# Reading the interface of a minibinder and a DUF600 protein

A phenylalanine sits on a helix of our target, where both contacting helices of a 77-residue minibinder meet it. That target is a DUF600 family protein from Macrococcus.

Here is its sequence: MSNELISNKVIEIIHQANDMIPEEWYQLYINGDIDDREGGIYFFYNTEDNKEKWQYSATMQFEIEGYSPEIYSAEQEKLFQLGVELQQIFRENNQAVWSKVILNVDENMKLTTEFDYADWNYSKYNEYQYMDYFTHEYLNLPLEDIDEALFEEMKSFKDEENSKQR

And here is our starting binder: MEMTPKEKIKVMRIYNKLKKMAKEIFKEKGVVVEDEAALANAIYDLSKYLKSQEGKFTEEEIRELLEEALKENGFIV

This is the structural model for those sequences.
Amino acid sequence: MSNELISNKVIEIIHQANDMIPEEWYQLYINGDIDDREGGIYFFYNTEDNKEKWQYSATMQFEIEGYSPEIYSAEQEKLFQLGVELQQIFRENNQAVWSKVILNVDENMKLTTEFDYADWNYSKYNEYQYMDYFTHEYLNLPLEDIDEALFEEMKSFKDEENSKQR
Amino acid sequence: MEMTPKEKIKVMRIYNKLKKMAKEIFKEKGVVVEDEAALANAIYDLSKYLKSQEGKFTEEEIRELLEEALKENGFIV
Repeated sequence: MSNELISNKVIEIIHQANDMIPEEWYQLYINGDIDDREGGIYFFYNTEDNKEKWQYSATMQFEIEGYSPEIYSAEQEKLFQLGVELQQIFRENNQAVWSKVILNVDENMKLTTEFDYADWNYSKYNEYQYMDYFTHEYLNLPLEDIDEALFEEMKSFKDEENSKQR
Repeated sequence: MEMTPKEKIKVMRIYNKLKKMAKEIFKEKGVVVEDEAALANAIYDLSKYLKSQEGKFTEEEIRELLEEALKENGFIV
């Protein structure tokens, strides 16, 4: 495993997301879903003044005055290509290839990297269910599309799938 | 009224589907879009509307609504 190549690419992704945020942020979560050069990479952030309110990257182009869809589209493409490049490092090194990556930068600027090898995109769970799982587990937001029983089932599915990589 | 993060995610899912569909329509009709921001906003407005309808429409009906929105905003004839 080339930890330096992976670490450098993760830092590039963080810098790109940071460049896209038009204000000081407190916590950042990046959620990347890459399947054969398709998918998406999006992020959520909050601010020190309002830690309970999470912003979603994809709607910044419509919600922030002076932010244009043209500028957002270009910056989002850069962000996505960095995610593709990160995944390609694993392929080129003959490492197991994850389907999702989760990056977190906390209030102390501490980076946490999680690679998710669960077969989410070919599972029984749809994308709305996955995003409800994600926002609840990582952002501590209430469940809207799944109930607690399904949330625990999805958590077990993720843990079981990822344990197979060890 | 301010959308929750989950509502924003759902709207943007619809937006991305409509954007792909619009690209197919433009390719079929030989249209070159000059005002990408105007197109993005038209699709976003339709996306919010469709989210409010909670899946009331079939995929074919959604395509018809998109074509109507594109005509109304001057992107196609």

All structures here are predicted, and every effect comes from comparing computed interfaces, not from measurement. Each round modifies the best design so far, which we call the reference.

## The first helix and the periphery

We begin with K8E. Binder Lys8, on the first helix, lies against target Tyr56 and Thr59 and forms a salt bridge with Glu63. The prediction is weakened binding relative to the reference. Glu8 cannot be placed with confidence, but repulsion from Glu63 is a plausible cause.

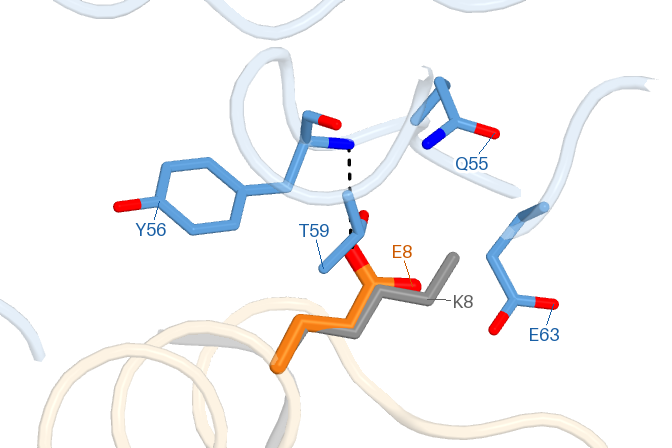
K8E near target Tyr56, Thr59 and Glu63, with the old side chain gray, the new one orange and target residues blue. Only one of the repeated predictions is pictured each time, with dashes for its possible hydrogen bonds; only those that persist from model to model count as bonds in the text.

Next is P5L, on the same helix, where the proline touches target Trp54 and Leu141. Binding-wise, the variant is predicted to be greatly improved, and it becomes the reference. Leu5 reaches target Phe44 and Tyr56, so it probably fills this aromatic patch better. Removing proline may also help the helix.

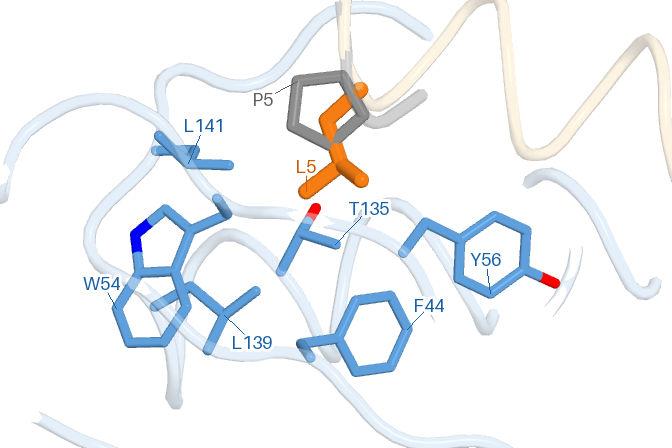
P5L among target Phe44, Trp54, Tyr56 and Leu141.

K51Q changes a second-helix lysine with no lasting target contact. The modelled complex holds about as tightly as the reference, which we keep. The glutamine finds no partner either.

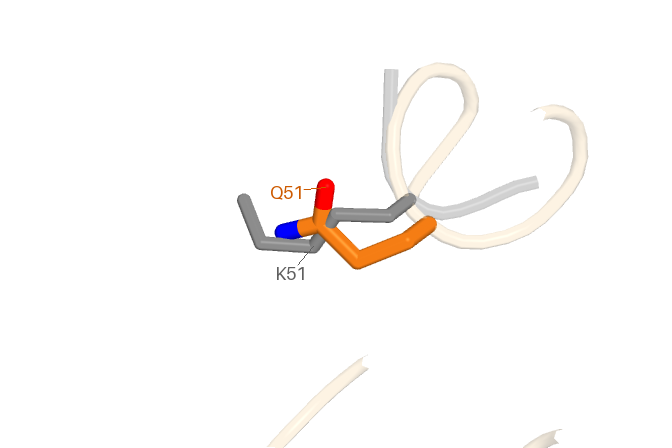
K51Q, with no target residue close enough to draw.

Now take K6R, K8G and E36N together. Binder Lys6 pairs with target Asp132, Lys8 pairs with Glu63, and Glu36 grazes Glu70. Carrying these, the binder is expected to be weaker than the reference. Arg6 keeps the lysine's contacts, Asn36 has no steady partner, and Gly8 loses the salt bridge. Glycine, also a poor helix former, is the likely culprit, though it is not tested alone.

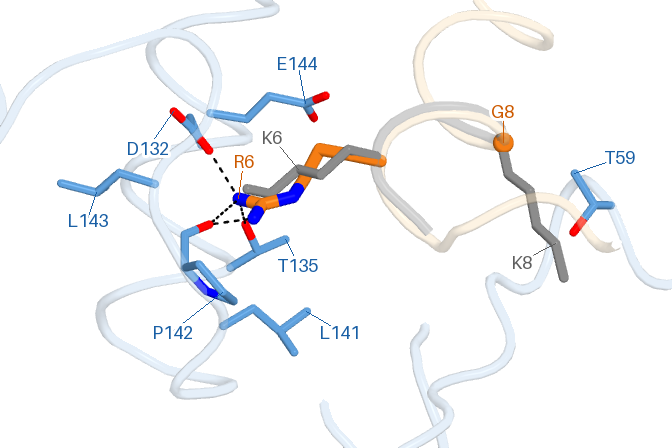
K6R and K8G near target Thr59, Asp132, Thr135 and Glu144.

E34R reverses a loop charge that only brushes target Glu70. Predicted binding is essentially unchanged, and the reference stands. Arg34 makes no persistent contact, so an opposite charge nearby apparently does not guarantee a salt bridge.

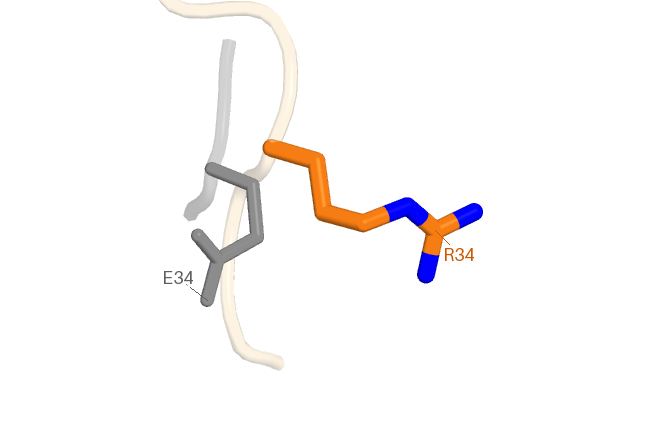
E34R, with no target residue in drawing range.

## The two contacting helices

This round combines E2Y and A37W. Binder Glu2, in a loop, pairs with target Lys53, while Ala37, on the second helix, rests on target Pro69. For binding, the variant is computed to be impaired. Tyr2 loses the salt bridge, Trp37 lies across target Ser68 and Pro69, and binder Asn41 leaves Phe62, the target phenylalanine we opened with. Either the lost pairing or the added bulk could be responsible.

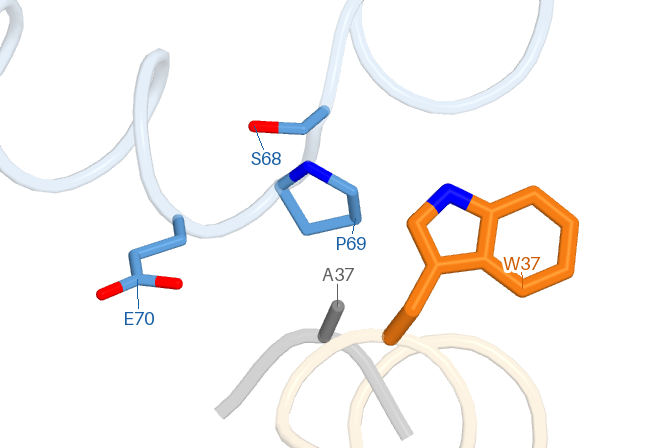
A37W beside target Ser68, Pro69 and Glu70.

Consider K10R, E36L and Y44S. Binder Lys10 contacts target Tyr128 and Asp145, Glu36 skims Glu70, and Tyr44 leans on Phe62. The complex is predicted to hold far less tightly than the reference. All three new residues reach the same partners, but binder Ala37 and Asn41 lose their packing, as does Lys8 against target Glu63. Serine may be too small to support the patch around Phe62, although we cannot separate the substitutions.

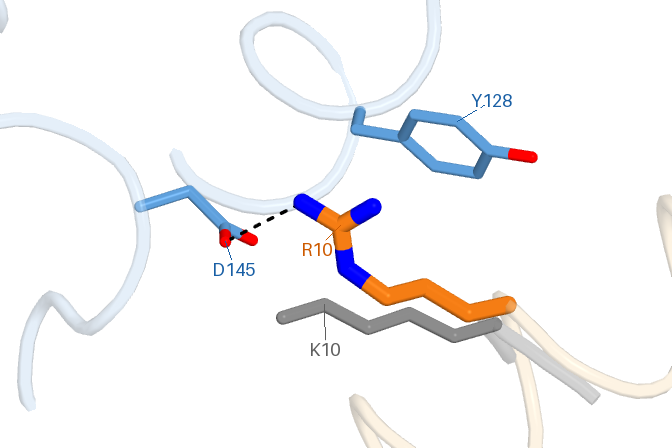
K10R with target Tyr128 and Asp145.

Here is K6R alone. Besides pairing with target Asp132, the lysine touches Glu144 and hydrogen-bonds to Thr135 and the Pro142 backbone. Carrying arginine, the binder is expected to be much like the reference, which stays. Arg6 bridges to both Asp132 and Asp145 on the target, but trades the old hydrogen bonds for one to the Tyr128 backbone. This strengthens our earlier suspicion of K8G.

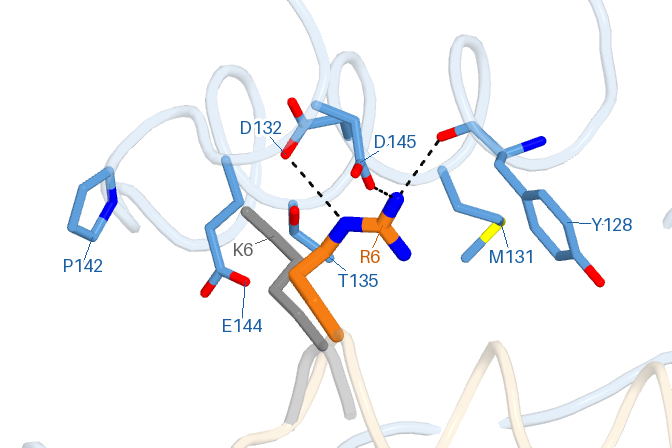
K6R among target Tyr128, Asp132, Thr135 and Asp145.

Then come L5F and K6V. Binder Leu5 sits on target Phe44 and Tyr56, and Lys6 has the contacts we just saw. The call is for sharply weakened predicted binding. Phe5 touches more of the target, including Trp54, Leu139 and Leu141, while Val6 gives up the salt bridge and hydrogen bonds. The ring may crowd the patch, or valine may suit the helix poorly. More contact need not mean a better fit.

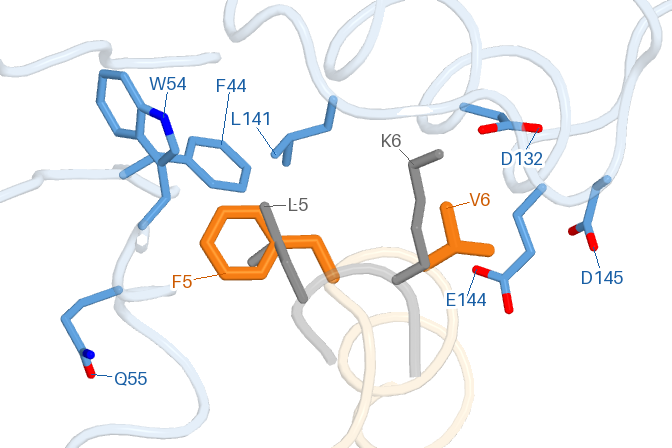
L5F and K6V near target Phe44, Trp54, Asp132 and Leu141.

## Around target Phe62 and Pro69

A37D and N41F replace binder residues resting on target Pro69 and Phe62, respectively. Binding-wise, the variant is modelled as improved, and we carry both forward. Phe41 spans Phe62 and Pro69, while Asp37 hydrogen-bonds to the backbone of target Glu70, despite their like charges. Broader nonpolar packing, the new bond or both may account for the gain.

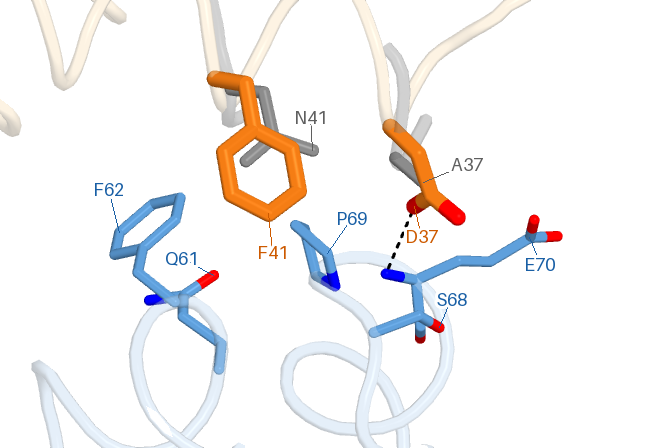
A37D and N41F beside target Phe62, Pro69 and Glu70.

Y44F removes the hydroxyl from the binder tyrosine lying against target Phe62. The computed complex is about as tight as the reference, so tyrosine stays. Phenylalanine keeps the contact, suggesting that the hydroxyl adds little.

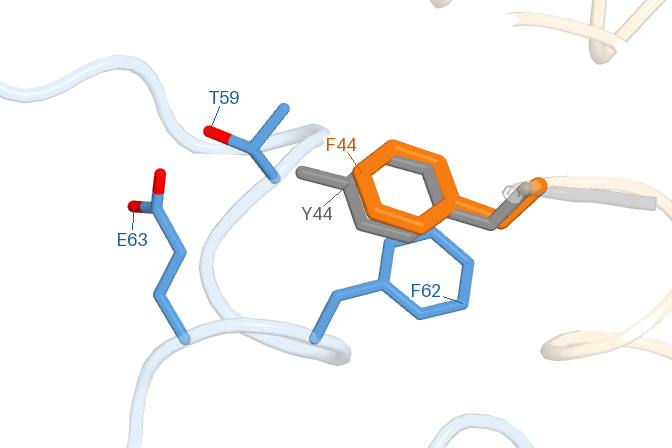
Y44F near target Thr59, Phe62 and Glu63.

Now we have R13I, D37N and S47A. Binder Arg13 pairs with target Glu127 and touches Tyr128, Asp37 bonds to the Glu70 backbone, and Ser47 has no regular partner. With all three, the binder is predicted to be stronger and becomes the reference. Ile13 keeps the packing without the salt bridge, Asn37 keeps the hydrogen bond without the negative charge, and Ala47 remains unengaged. Relief of repulsion is an attractive explanation, but this round does not isolate it.

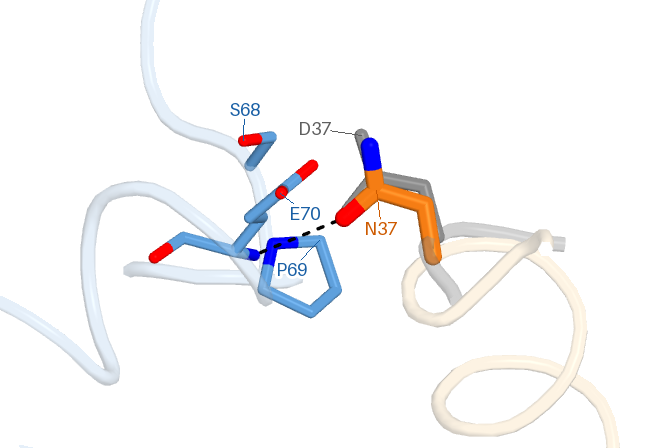
D37N beside target Ser68, Pro69 and Glu70.

## The charged rim and the nonpolar center

K20E reverses a first-helix charge with no stable target contact. Predicted binding comes out about level, leaving the reference in place. Glu20 is similarly uninvolved, which probably explains why.

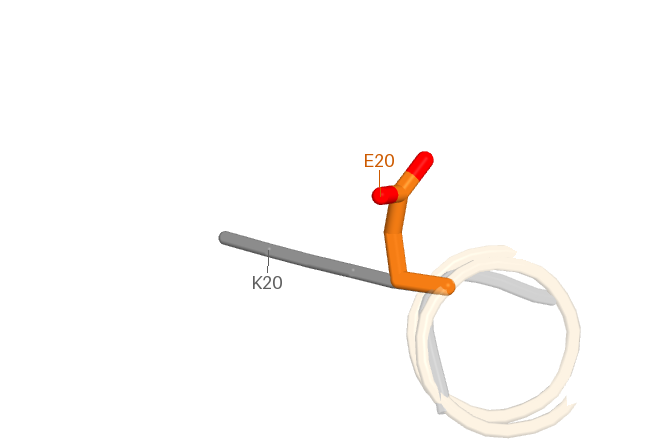
K20E, with no target residue near enough to show.

K6I and K10A replace the binder lysines paired with target Asp132 and Asp145. In binding terms, the variant is computed to be roughly unchanged, and we retain the lysines. Both salt bridges vanish, though Ile6 still lies against target Asp132, Thr135 and Glu144, and Ala10 against Tyr128. Such charge pairs may barely repay the cost of shedding water.

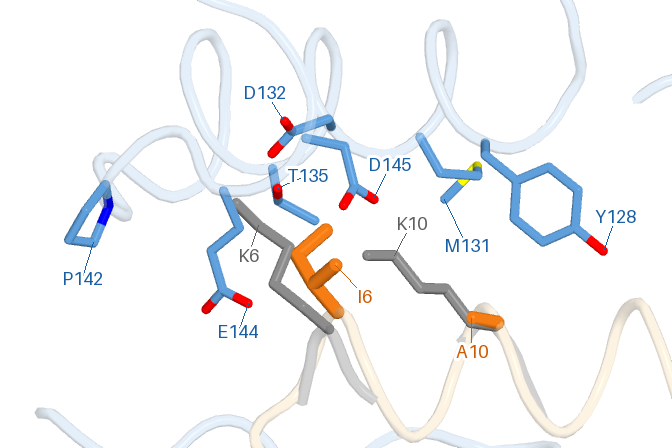
K6I and K10A near target Tyr128, Asp132, Glu144 and Asp145.

L50V, K51E and E61Q alter second- and third-helix residues that do not steadily meet the target. The modelled complex holds about as well as the reference, which stays. None of the replacements engages the target either.

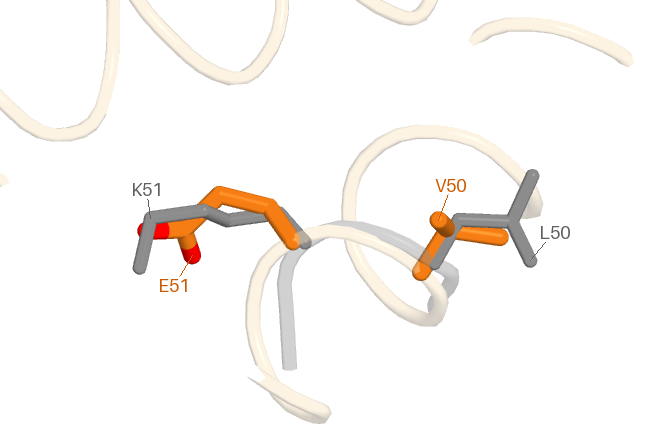
L50V and K51E, with no target residue close enough to appear.

Take M12D, N37V and Y44L. Binder Met12 nestles among target Tyr56, Ala58, Thr59 and Phe62, Asn37 bonds to the Glu70 backbone, and Tyr44 meets Phe62. Carrying these, the binder is expected to be weaker than the reference. Asp12 gains a hydrogen bond to Tyr56 but loses Thr59 and Phe62. Val37 loses the backbone bond, Leu44 keeps its contact, and binder Asn16 loses a hydrogen bond to target Tyr42. A charge in the nonpolar center is plausibly costly, though the other substitutions may contribute.

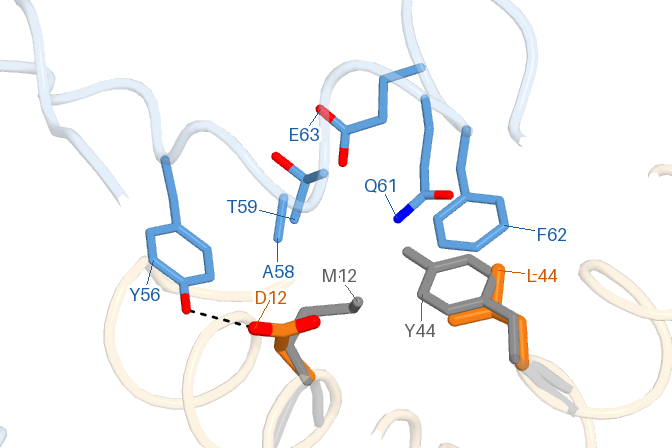
M12D and Y44L among target Tyr56, Ala58, Thr59 and Phe62.

E2I and K6L replace the binder's salt-bridge partners for target Lys53 and Asp132. The prediction is binding much like that of the reference, so neither is kept. Ile2 has no lasting contact, Leu6 rests on target Met131, Asp132 and Glu144, and binder Thr4 gains a hydrogen bond to Glu144. Both bridges look replaceable, which shifts suspicion toward Trp37 and Phe5 in the earlier paired rounds.

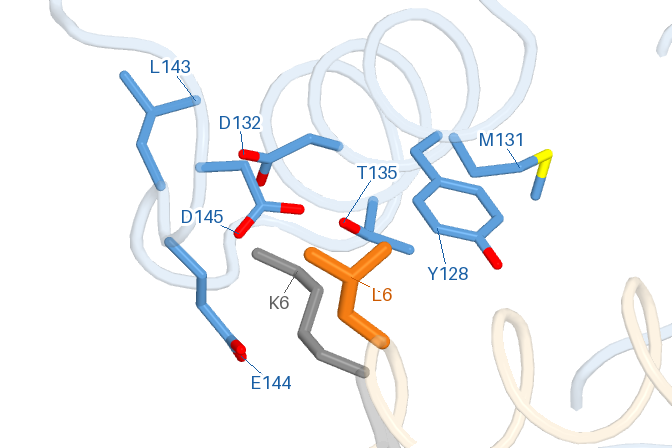
K6L near target Met131, Asp132 and Glu144.

## The interface as a whole

The best design carries P5L, R13I, A37N, N41F and S47A. It is predicted to bind far better than the start, with a confidently modelled interface.

Its sequence is: MEMTLKEKIKVMIIYNKLKKMAKEIFKEKGVVVEDENALAFAIYDLAKYLKSQEGKFTEEEIRELLEEALKENGFIV

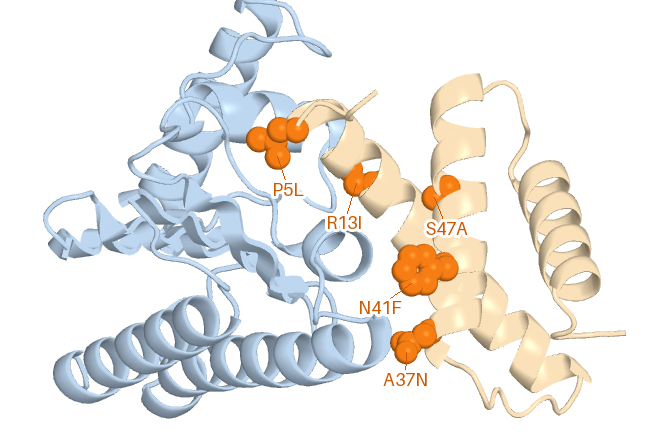
The final complex, with the target pale blue, the binder pale orange and side chains that differ from the start as orange spheres.

So what does this target want? On the binder's first helix, the predictions favor a nonpolar stripe: Leu5 and Ile9 against target Phe44 and Tyr56, Met12 reaching Phe62, and Ile13 on Tyr128. Leucine at position 5 is the only gain shown by a lone substitution. Beside this stripe, they favor keeping Lys8 opposite target Glu63, whereas the charges at binder positions 2, 6, 10 and 13 appear negotiable.

On the second helix, they favor aromatic rings at 41 and 44 around target Phe62, and a modest, neutral side chain at 37 that can hydrogen-bond to the target's Glu70 backbone. They argue against an acid at binder position 8. With less certainty, because the substitutions come in groups, they also disfavor glycine at 8, bulky rings at 5 or 37, an acid at 12 and a small polar residue at 44.